Biochemist: The target is a protein-disulfide reductase DsbD domain-containing protein from Gemmatimonas sp.

Target sequence: MTRTARWWALPRAVLMIAVSGVASAQPAVTARSAHVEAAVVERGVGRVAVGRTVRDRRVLVLTVADGWHIYGTHSGNSGIPTRLQWTMALPARVTEVQWPMPNTAVRGRDTTFEYEGEVAVPFTIETVGAPKASSHAVDITLGVCRDVCLPERLRVVFRTR

Starting minibinder: SPSDQLLKSFARFDPATDTETVLDVFADADGRTRLERRTRAPGEPERVEPLELPDGTPAEEAYAQLFDD

Co-folded model of the target and the binder:
């Protein structure tokens, strides 16, 4: 009994990549609750030096289950506003969190500021002096609502270089 | 009607005190910017204060005045 194996070498594609090194992608770390996913991602040029201060921009992406909505830091005269609590490796700190324009909903006497679907919340990490590779976290406490509102919590761990 | 539209919010968190300070940016009925400061801290009622700045002050400048020097 003769056994012959054919081996064929696949041509190796030579990928010529011009290394610009401008945008640095970090792996997304995703946290999930019942109706919300959260991740911290890099979008665009994330790190800029201004004098002795380094500013690193990231985006907190919140993805809300279809048919549900959440609120930002301002919910209006009703709803459960979202609370972000940052645990940063010193000397890094969060200096600017930008909540985008919400949808205004009016239901009877209630006016609420709501988000549905994917919500991008840019924020700035500021470090005085040389940045070091570090791990950070954000604890997210929010209400997710449709006919009823449910409290949900998430924790996203993310890294800076 | 004086229904203002919330255009965006800027927030800073102080981990030493667990305090969030927020600048809310509204467009009033005339399309002018109206600003409010909100302060949220554990064990305290939320505080909301109007922020009076000269007409036409950009939101980024208002943020710098509120949070930085």
């Amino acid at each position: 009994m003769t056994r012959t194996a054919r081996w064929w070498a696949l041509p190796r594609a030579v990928l010529m990549i011009a290394v610009s090194g401008v945008a640095s992608a970090q792996p997304a770390v995703t946290a999930r609750s019942a109706h919300v996913e959260a991740a911290v991602v890099e979008r665009g040029v994330g790190r800029v030096a201004v004098g002795r201060t380094v500013r690193d921009r990231r985006v907190l992406v919140l993805t809300v289950a279809d048919g549900w909505h959440i609120y930002g830091t301002h919910s209006g005269n009703s709803g459960i506003p979202t609370r972000l609590q940052w645990t940063m490796a010193l000397p890094a700190r969060v200096t600017e969190v930008q909540w985008p324009m919400p949808n205004t909903a009016v239901r009877g006497r209630d006016t609420t500021f709501e988000y549905e679907g994917e919500v991008a919340v840019p924020f700035t990490i500021e470090t005085v002096g040389a940045p070091k590779a570090s791990s950070h976290a954000v604890d997210i406490t929010l209400g997710v609502c449709r006919d009823v509102c449910l409290p949900e919590r998430l924790r996203v761990v993310f890294r800076t270089r | 009607s004086p229904s203002d539209q919330l255009l965006k919010s800027f927030a800073r968190f102080d981990p030493a005190t667990d305090t969030e300070t927020v600048l809310d940016v509204f467009a009033d009925a005339d399309g002018r910017t109206r600003l409010e400061r909100r302060t949220r801290a554990p064990g305290e009622p939320e505080r909301v204060e109007p922020l009076e700045l000269p007409d036409g002050t950009p939101a980024e400048e208002a943020y710098a005045q509120l949070f930085d020097d």

Structural biologist: Every structure and outcome here comes from computational prediction, with nothing measured.

Biochemist: What does Ser9Asp do in the binder's first strand?

Structural biologist: Predicted affinity is much lower. Ser9 rests against the target's Trp99 and pairs with it backbone to backbone. Asp9 instead hydrogen-bonds to the target's Gln98, and the binder docks differently, suggesting that a charge here disturbs the strand pairing.

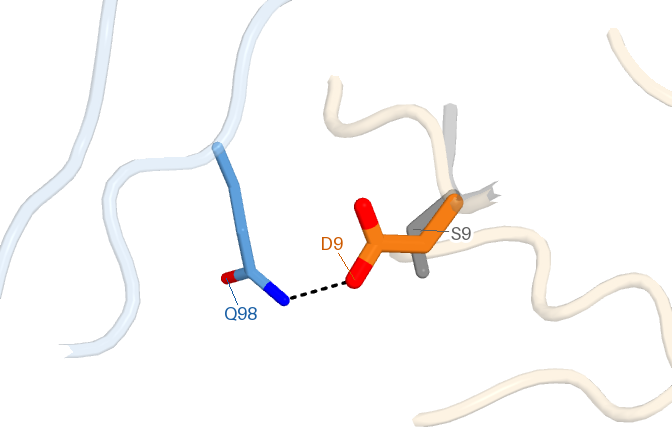
Ser9Asp near target Gln98, with the old binder laid onto the new pose (old side chain gray, new orange, target residues blue). The close-ups each come from a single predicted structure, whose polar contacts are dashed; the text goes by what most predictions agree on, which may be fewer bonds.

Biochemist: And Arg40Tyr, in the third strand?

Structural biologist: The predicted effect is about neutral. Arg40's hydrogen bonds to the target's Thr73 give way to tyrosine packing against the target's Arg83. Binder Glu20 also trades its Thr73 bond for a salt bridge with Arg83, so gains may offset losses.

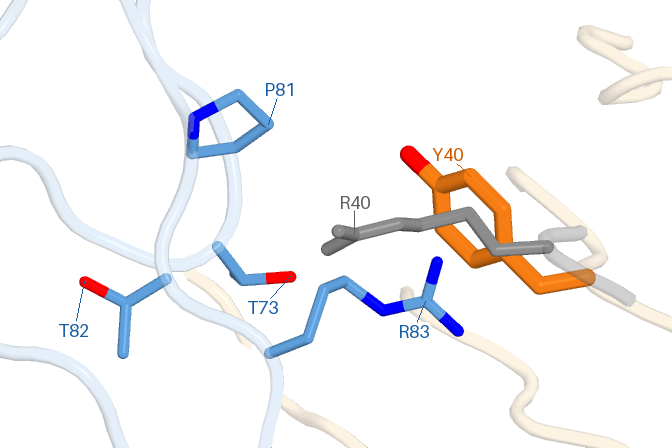
Arg40Tyr with target Thr73 and Arg83.

Biochemist: How does Arg40Met compare?

Structural biologist: It performs much like the running best in silico. Methionine only grazes the target's Arg83, and binder Arg38 gains a bond to Thr73 as Glu20 loses one. Arg40's hydrogen bonds look dispensable, though the starting design remains the running best.

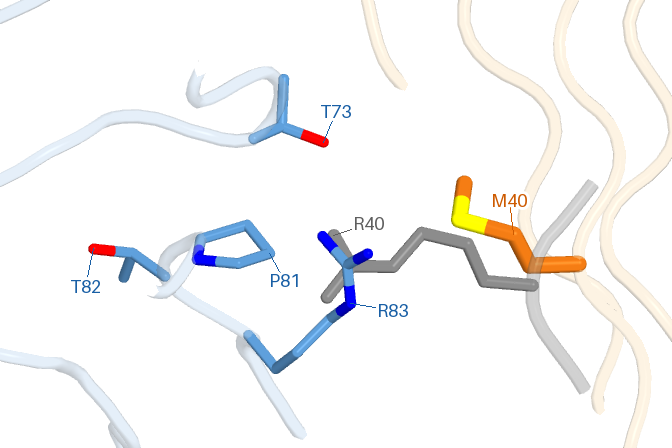
Arg40Met beside target Thr73 and Arg83.

Biochemist: What about Phe10Gln, in the first strand?

Structural biologist: The modelled interaction gets weaker. Phe10 lies against the target's Gln98. Glutamine keeps that contact and adds a hydrogen bond to Glu96, but binder Arg12 loses its hold on the target's Thr95, and Glu20 its bond to Thr73. The flat ring may seat the strand better.

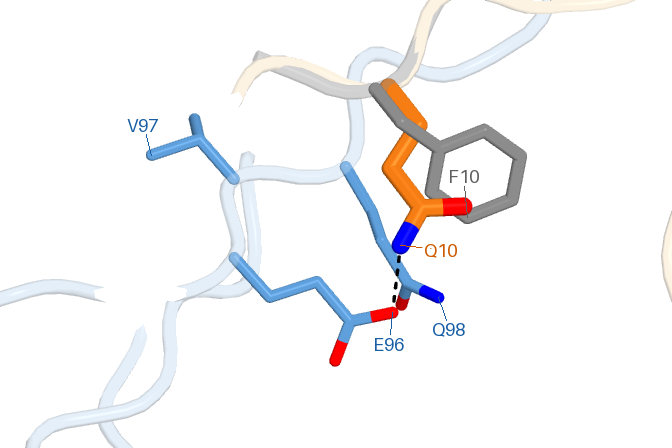
Phe10Gln with target Glu96, Val97 and Gln98.

Biochemist: What happens with Asp24Tyr, in the second strand?

Structural biologist: It is predicted to weaken binding sharply. Asp24 sits against the target's His74, whereas the tyrosine candidate has no reliable placement. A large ring may not fit beside that loop.

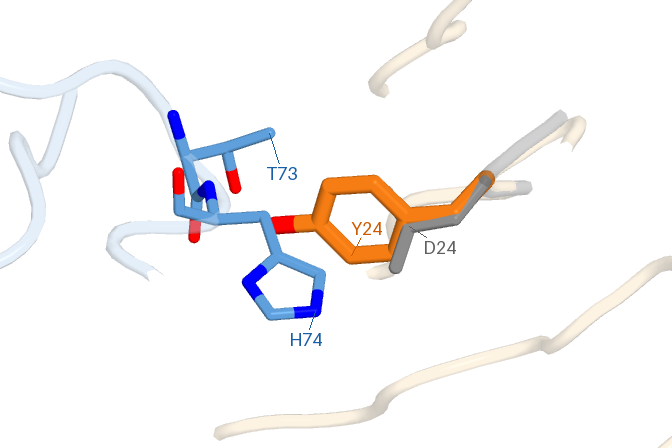
Asp24Tyr overlaid on the earlier pose, near target Thr73 and His74.

Biochemist: And Glu20Tyr, on the same strand?

Structural biologist: This candidate underperforms badly in silico. Glu20 hydrogen-bonds to the target's Thr73; with tyrosine, the docking becomes uncertain. Both Arg40 candidates lose that bond harmlessly, so the ring's bulk or the missing charge is the likelier cause.

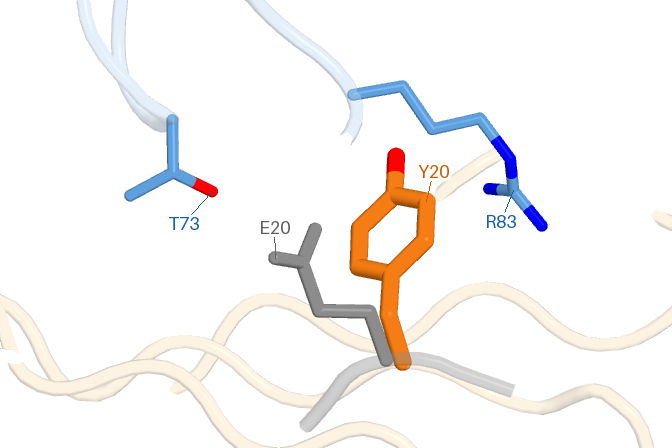
Glu20Tyr overlaid on the earlier pose, near target Thr73 and Arg83.

Biochemist: How does Phe13Arg fare in the first strand?

Structural biologist: The predicted effect is strongly negative. Phe13 covers the target's Gln85 and Trp86, and arginine yields no dependable complex. A flexible, charged chain probably substitutes poorly for that hydrophobic face.

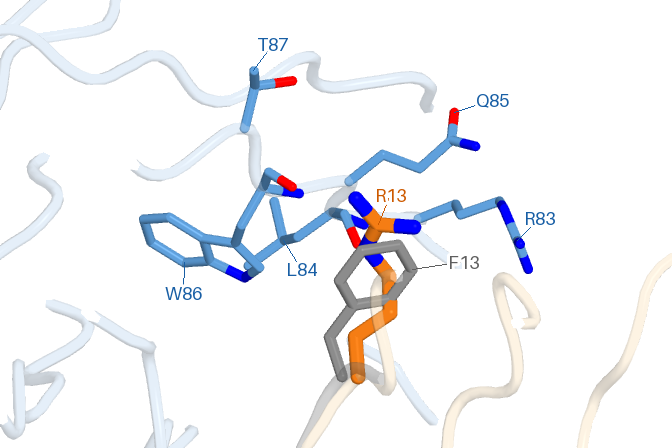
Phe13Arg overlaid on the earlier pose, near target Arg83, Gln85 and Trp86.

Biochemist: What about nearby Ala11Glu?

Structural biologist: Predicted affinity is essentially unchanged. Glutamate preserves alanine's backbone pairing with the target's Val97 and adds hydrogen bonds to Thr73 and Trp99, while binder Tyr63 loses its bond to the target's Thr95. The cost of shielding a charge from water may cancel the gains. Alanine stays.

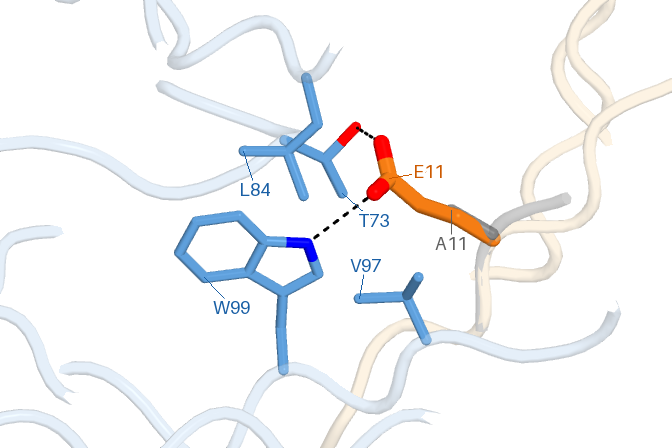
Ala11Glu among target Thr73, Val97 and Trp99.

Biochemist: What does Ser9Lys do?

Structural biologist: The modelled interaction gets far weaker. Serine's pairing with the target's Trp99 gives way to an unsettled complex. Since both charges fare poorly, this spot probably needs something small and neutral.

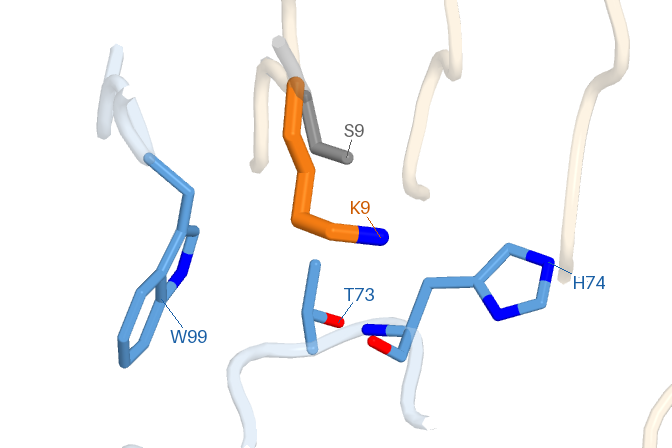
Ser9Lys overlaid on the earlier pose, near target Thr73, His74 and Trp99.

Biochemist: And Arg12Ile, further along that strand?

Structural biologist: Predicted affinity drops steeply. Arg12 lies against the target's Thr95 and hydrogen-bonds to its backbone, despite the like charge of the target's Arg93 nearby. Isoleucine removes that repulsion but leaves no trustworthy pose, so arginine's reach and bonding seem to matter more.

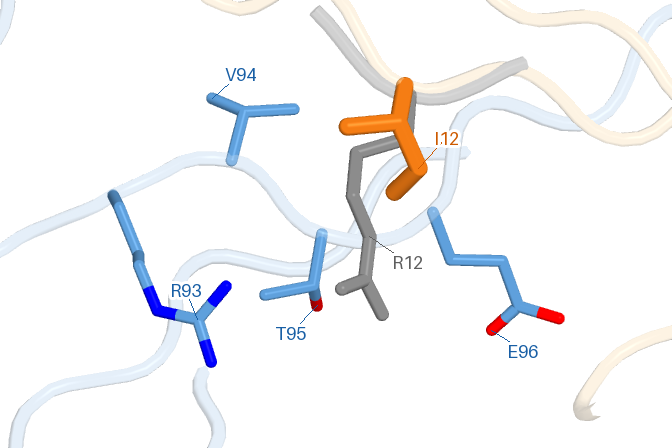
Arg12Ile overlaid on the earlier pose, near target Arg93 and Thr95.

Biochemist: What comes of Val22Ala, in the second strand?

Structural biologist: It outperforms the starting design in silico and becomes the running best. Valine presses on the target's Thr73, which alanine hardly reaches. Binder Arg38 gains a hydrogen bond to Thr73, while Arg40 loses one and Ser9 stops packing against Trp99. Less bulk may let the Thr73 loop settle more comfortably.

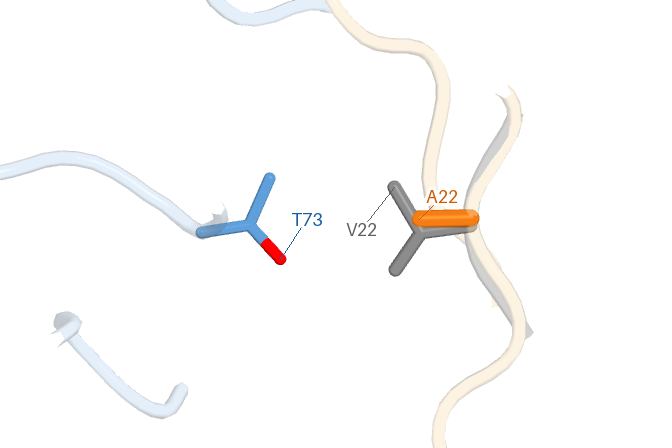
Val22Ala beside target Thr73.

Biochemist: With Ala22 in place, what does Ser9Asp do?

Structural biologist: The predicted effect is heavily negative. Ser9 still pairs with the backbone of the target's Trp99, but the aspartate candidate finds no convincing position. Trimming residue 22 apparently does nothing to accommodate this charge.

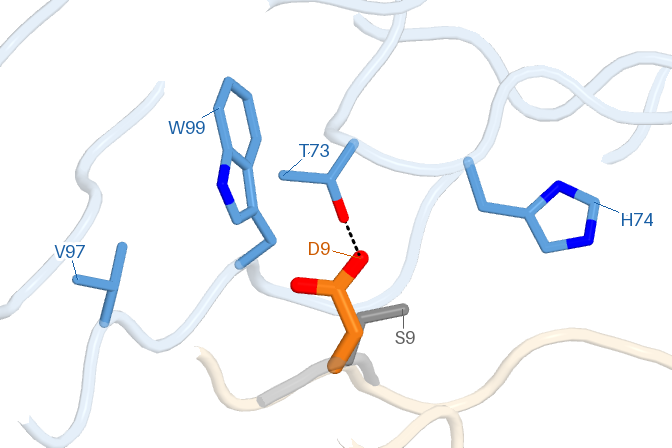
Ser9Asp near target Thr73, Val97 and Trp99.

Biochemist: How about Gln5Trp, early in the first strand?

Structural biologist: It is predicted to weaken binding greatly. Gln5 lies along the target's Met101 and hydrogen-bonds to Thr104. With tryptophan the binding mode is unresolved, perhaps because a rigid double ring cannot follow a slim, polar chain's path.

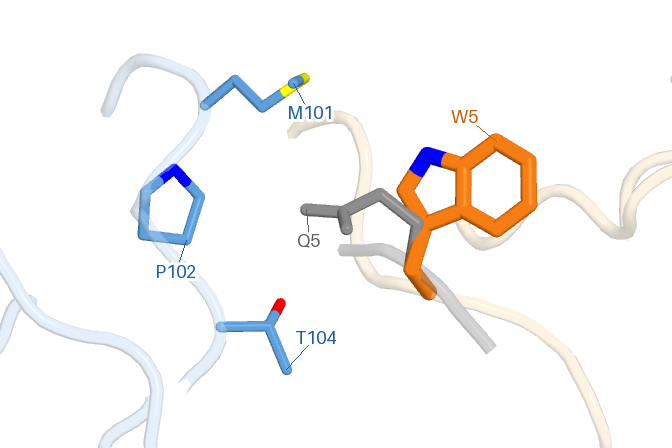
Gln5Trp overlaid on the earlier pose, near target Met101 and Thr104.

Biochemist: And Ala22Met?

Structural biologist: Predicted affinity is lower. Methionine restores packing against the target's Thr73, but binder Glu20 and Arg38 each lose a hydrogen bond to it. With alanine ahead of both valine and methionine, leaving room seems best.

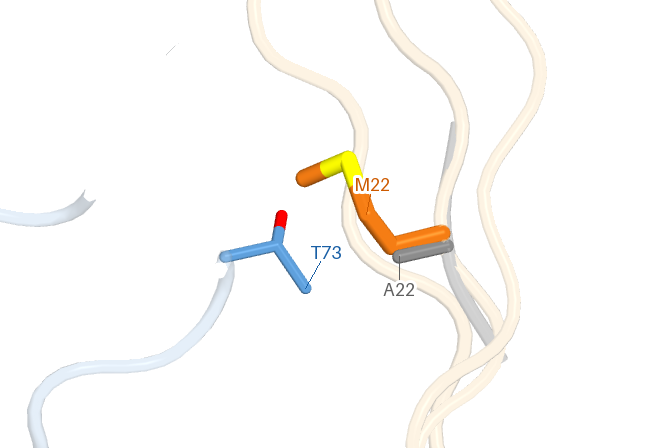
Ala22Met beside target Thr73.

Biochemist: What does Tyr63Phe do in the binder's helix?

Structural biologist: The modelled interaction gets stronger, and this candidate, carrying Ala22, becomes the running best. The ring still lies against the target's Glu96 but gives up tyrosine's hydrogen bond to the Thr95 backbone. Binder Ala11 now touches Thr73, while Phe13 loses Trp86, Phe26 loses the target's Phe113, and Arg38 drops a bond to Thr73. These contacts don't readily explain the gain.

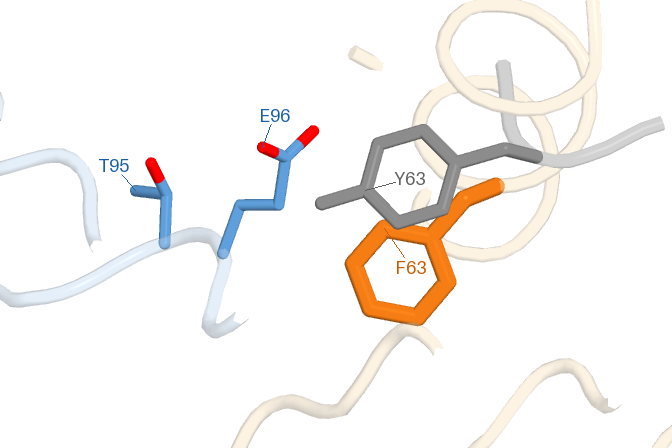
Tyr63Phe with target Thr95 and Glu96.

Biochemist: How does Gln5Trp fare on this background?

Structural biologist: It underperforms severely in silico, with no credible docking. Here Gln5 contacts the target's Met101 without bonding to Thr104, which points to tryptophan's bulk more than to a lost hydrogen bond.

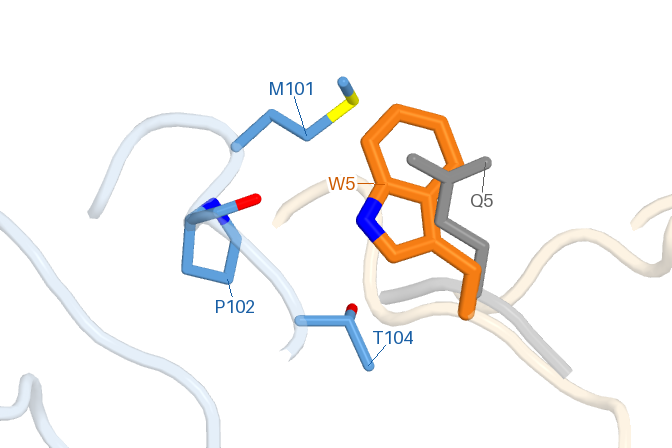
Gln5Trp overlaid on the earlier pose, near target Met101 and Pro102.

Biochemist: What about Arg38Thr, in the third strand?

Structural biologist: Predicted affinity is far lower. Arg38 rests on the target's His74 and hydrogen-bonds to the Thr73 backbone. Threonine, probably too short, makes no lasting contact. Binder Arg40 picks up bonds to Thr73, but Ala11 and Phe13 lose their packing on the target.

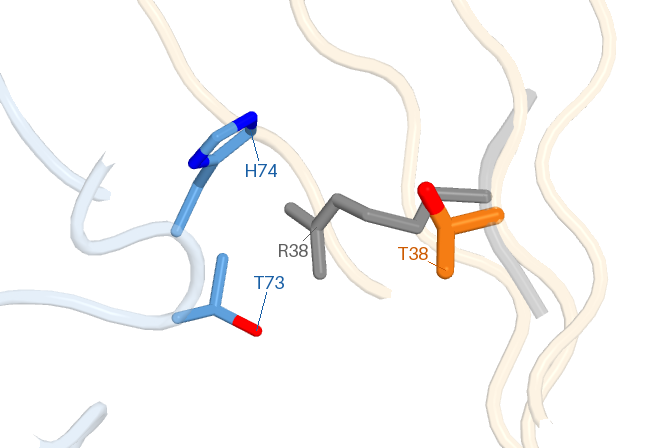
Arg38Thr near target Thr73 and His74.

Biochemist: And Arg38Leu?

Structural biologist: The modelled interaction gets much weaker. Leucine keeps the contact with the target's His74 but cannot bond to Thr73. New hydrogen bonds from binder Arg40 to Thr73 and Asp18 to Gln85 don't compensate. Position 38 seems to need arginine's polar tip as well as its length.

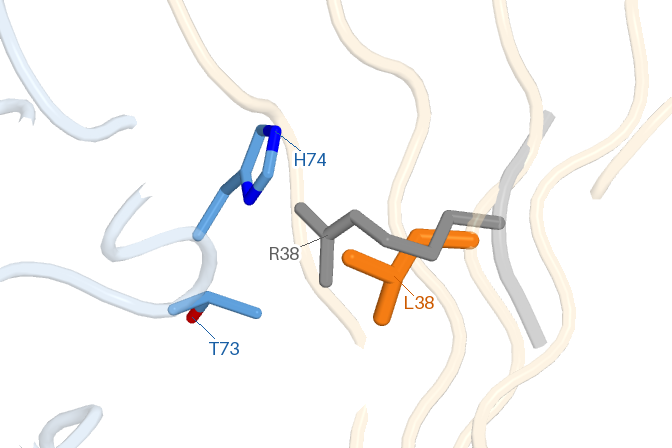
Arg38Leu near target Thr73 and His74.

Biochemist: What happens with Glu60Tyr, in the helix?

Structural biologist: The predicted effect is markedly negative, and the pose becomes unreliable. Glu60 only brushes the target's Glu96, so direct contacts don't account for it. Losing a negative charge near the target's arginines might contribute.

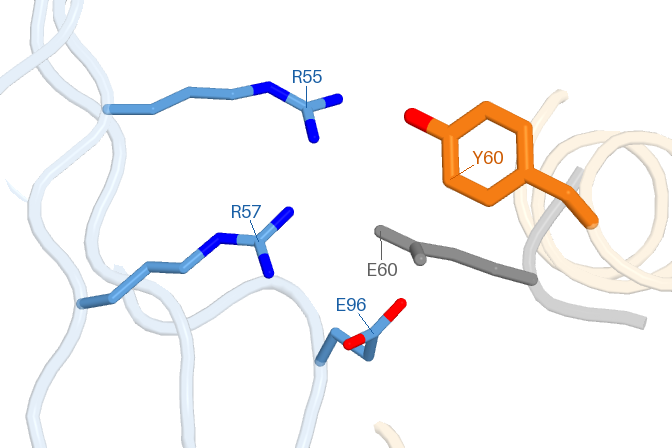
Glu60Tyr overlaid on the earlier pose, near target Arg55, Arg57 and Glu96.

Biochemist: Which design is best overall?

Structural biologist: Val22Ala+Tyr63Phe, with a confidently modelled interface and far higher predicted affinity than the start.

Final sequence: SPSDQLLKSFARFDPATDTETALDVFADADGRTRLERRTRAPGEPERVEPLELPDGTPAEEAFAQLFDD

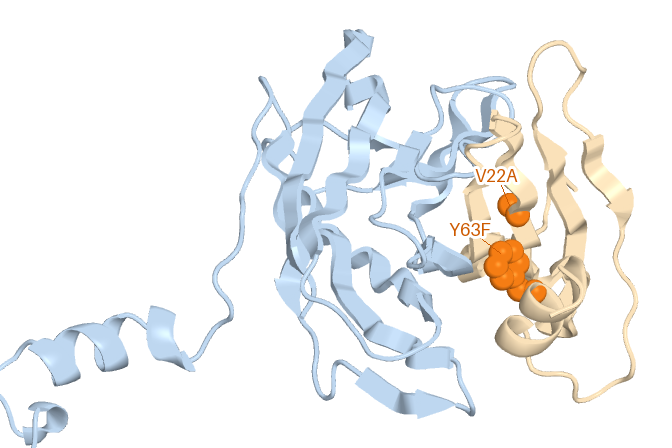
The final complex, target pale blue and binder pale orange, with the substituted side chains as orange spheres.

Biochemist: So what does this target want from a binder?

Structural biologist: The predictions favor strand pairing, with binder Leu7, Ser9 and Ala11 bonding backbone to backbone with the target's Met101, Trp99 and Val97. Along that binder strand, they favor slim Gln5 against Met101, small neutral Ser9, aromatic Phe10 and Phe13 over Gln98 and Gln85, and Arg12 reaching Thr95. Binder Leu6, never varied, packs against His74, Pro102 and Phe113.

Around the target's Thr73 and His74, they favor the binder's acidic Glu20 and Asp24, long, hydrogen-bonding Arg38 and little bulk at 22. In the helix, phenylalanine is preferred to tyrosine at 63, against the target's Glu96. Binder positions 11 and 40 tolerate the alternatives tried.

They argue against charge at 9, tryptophan at 5, tyrosine at 20, 24 or 60, polar replacements for Phe10 or Phe13, and shorter side chains at 12 or 38. An extra hydrogen bond alone does not guarantee higher predicted affinity.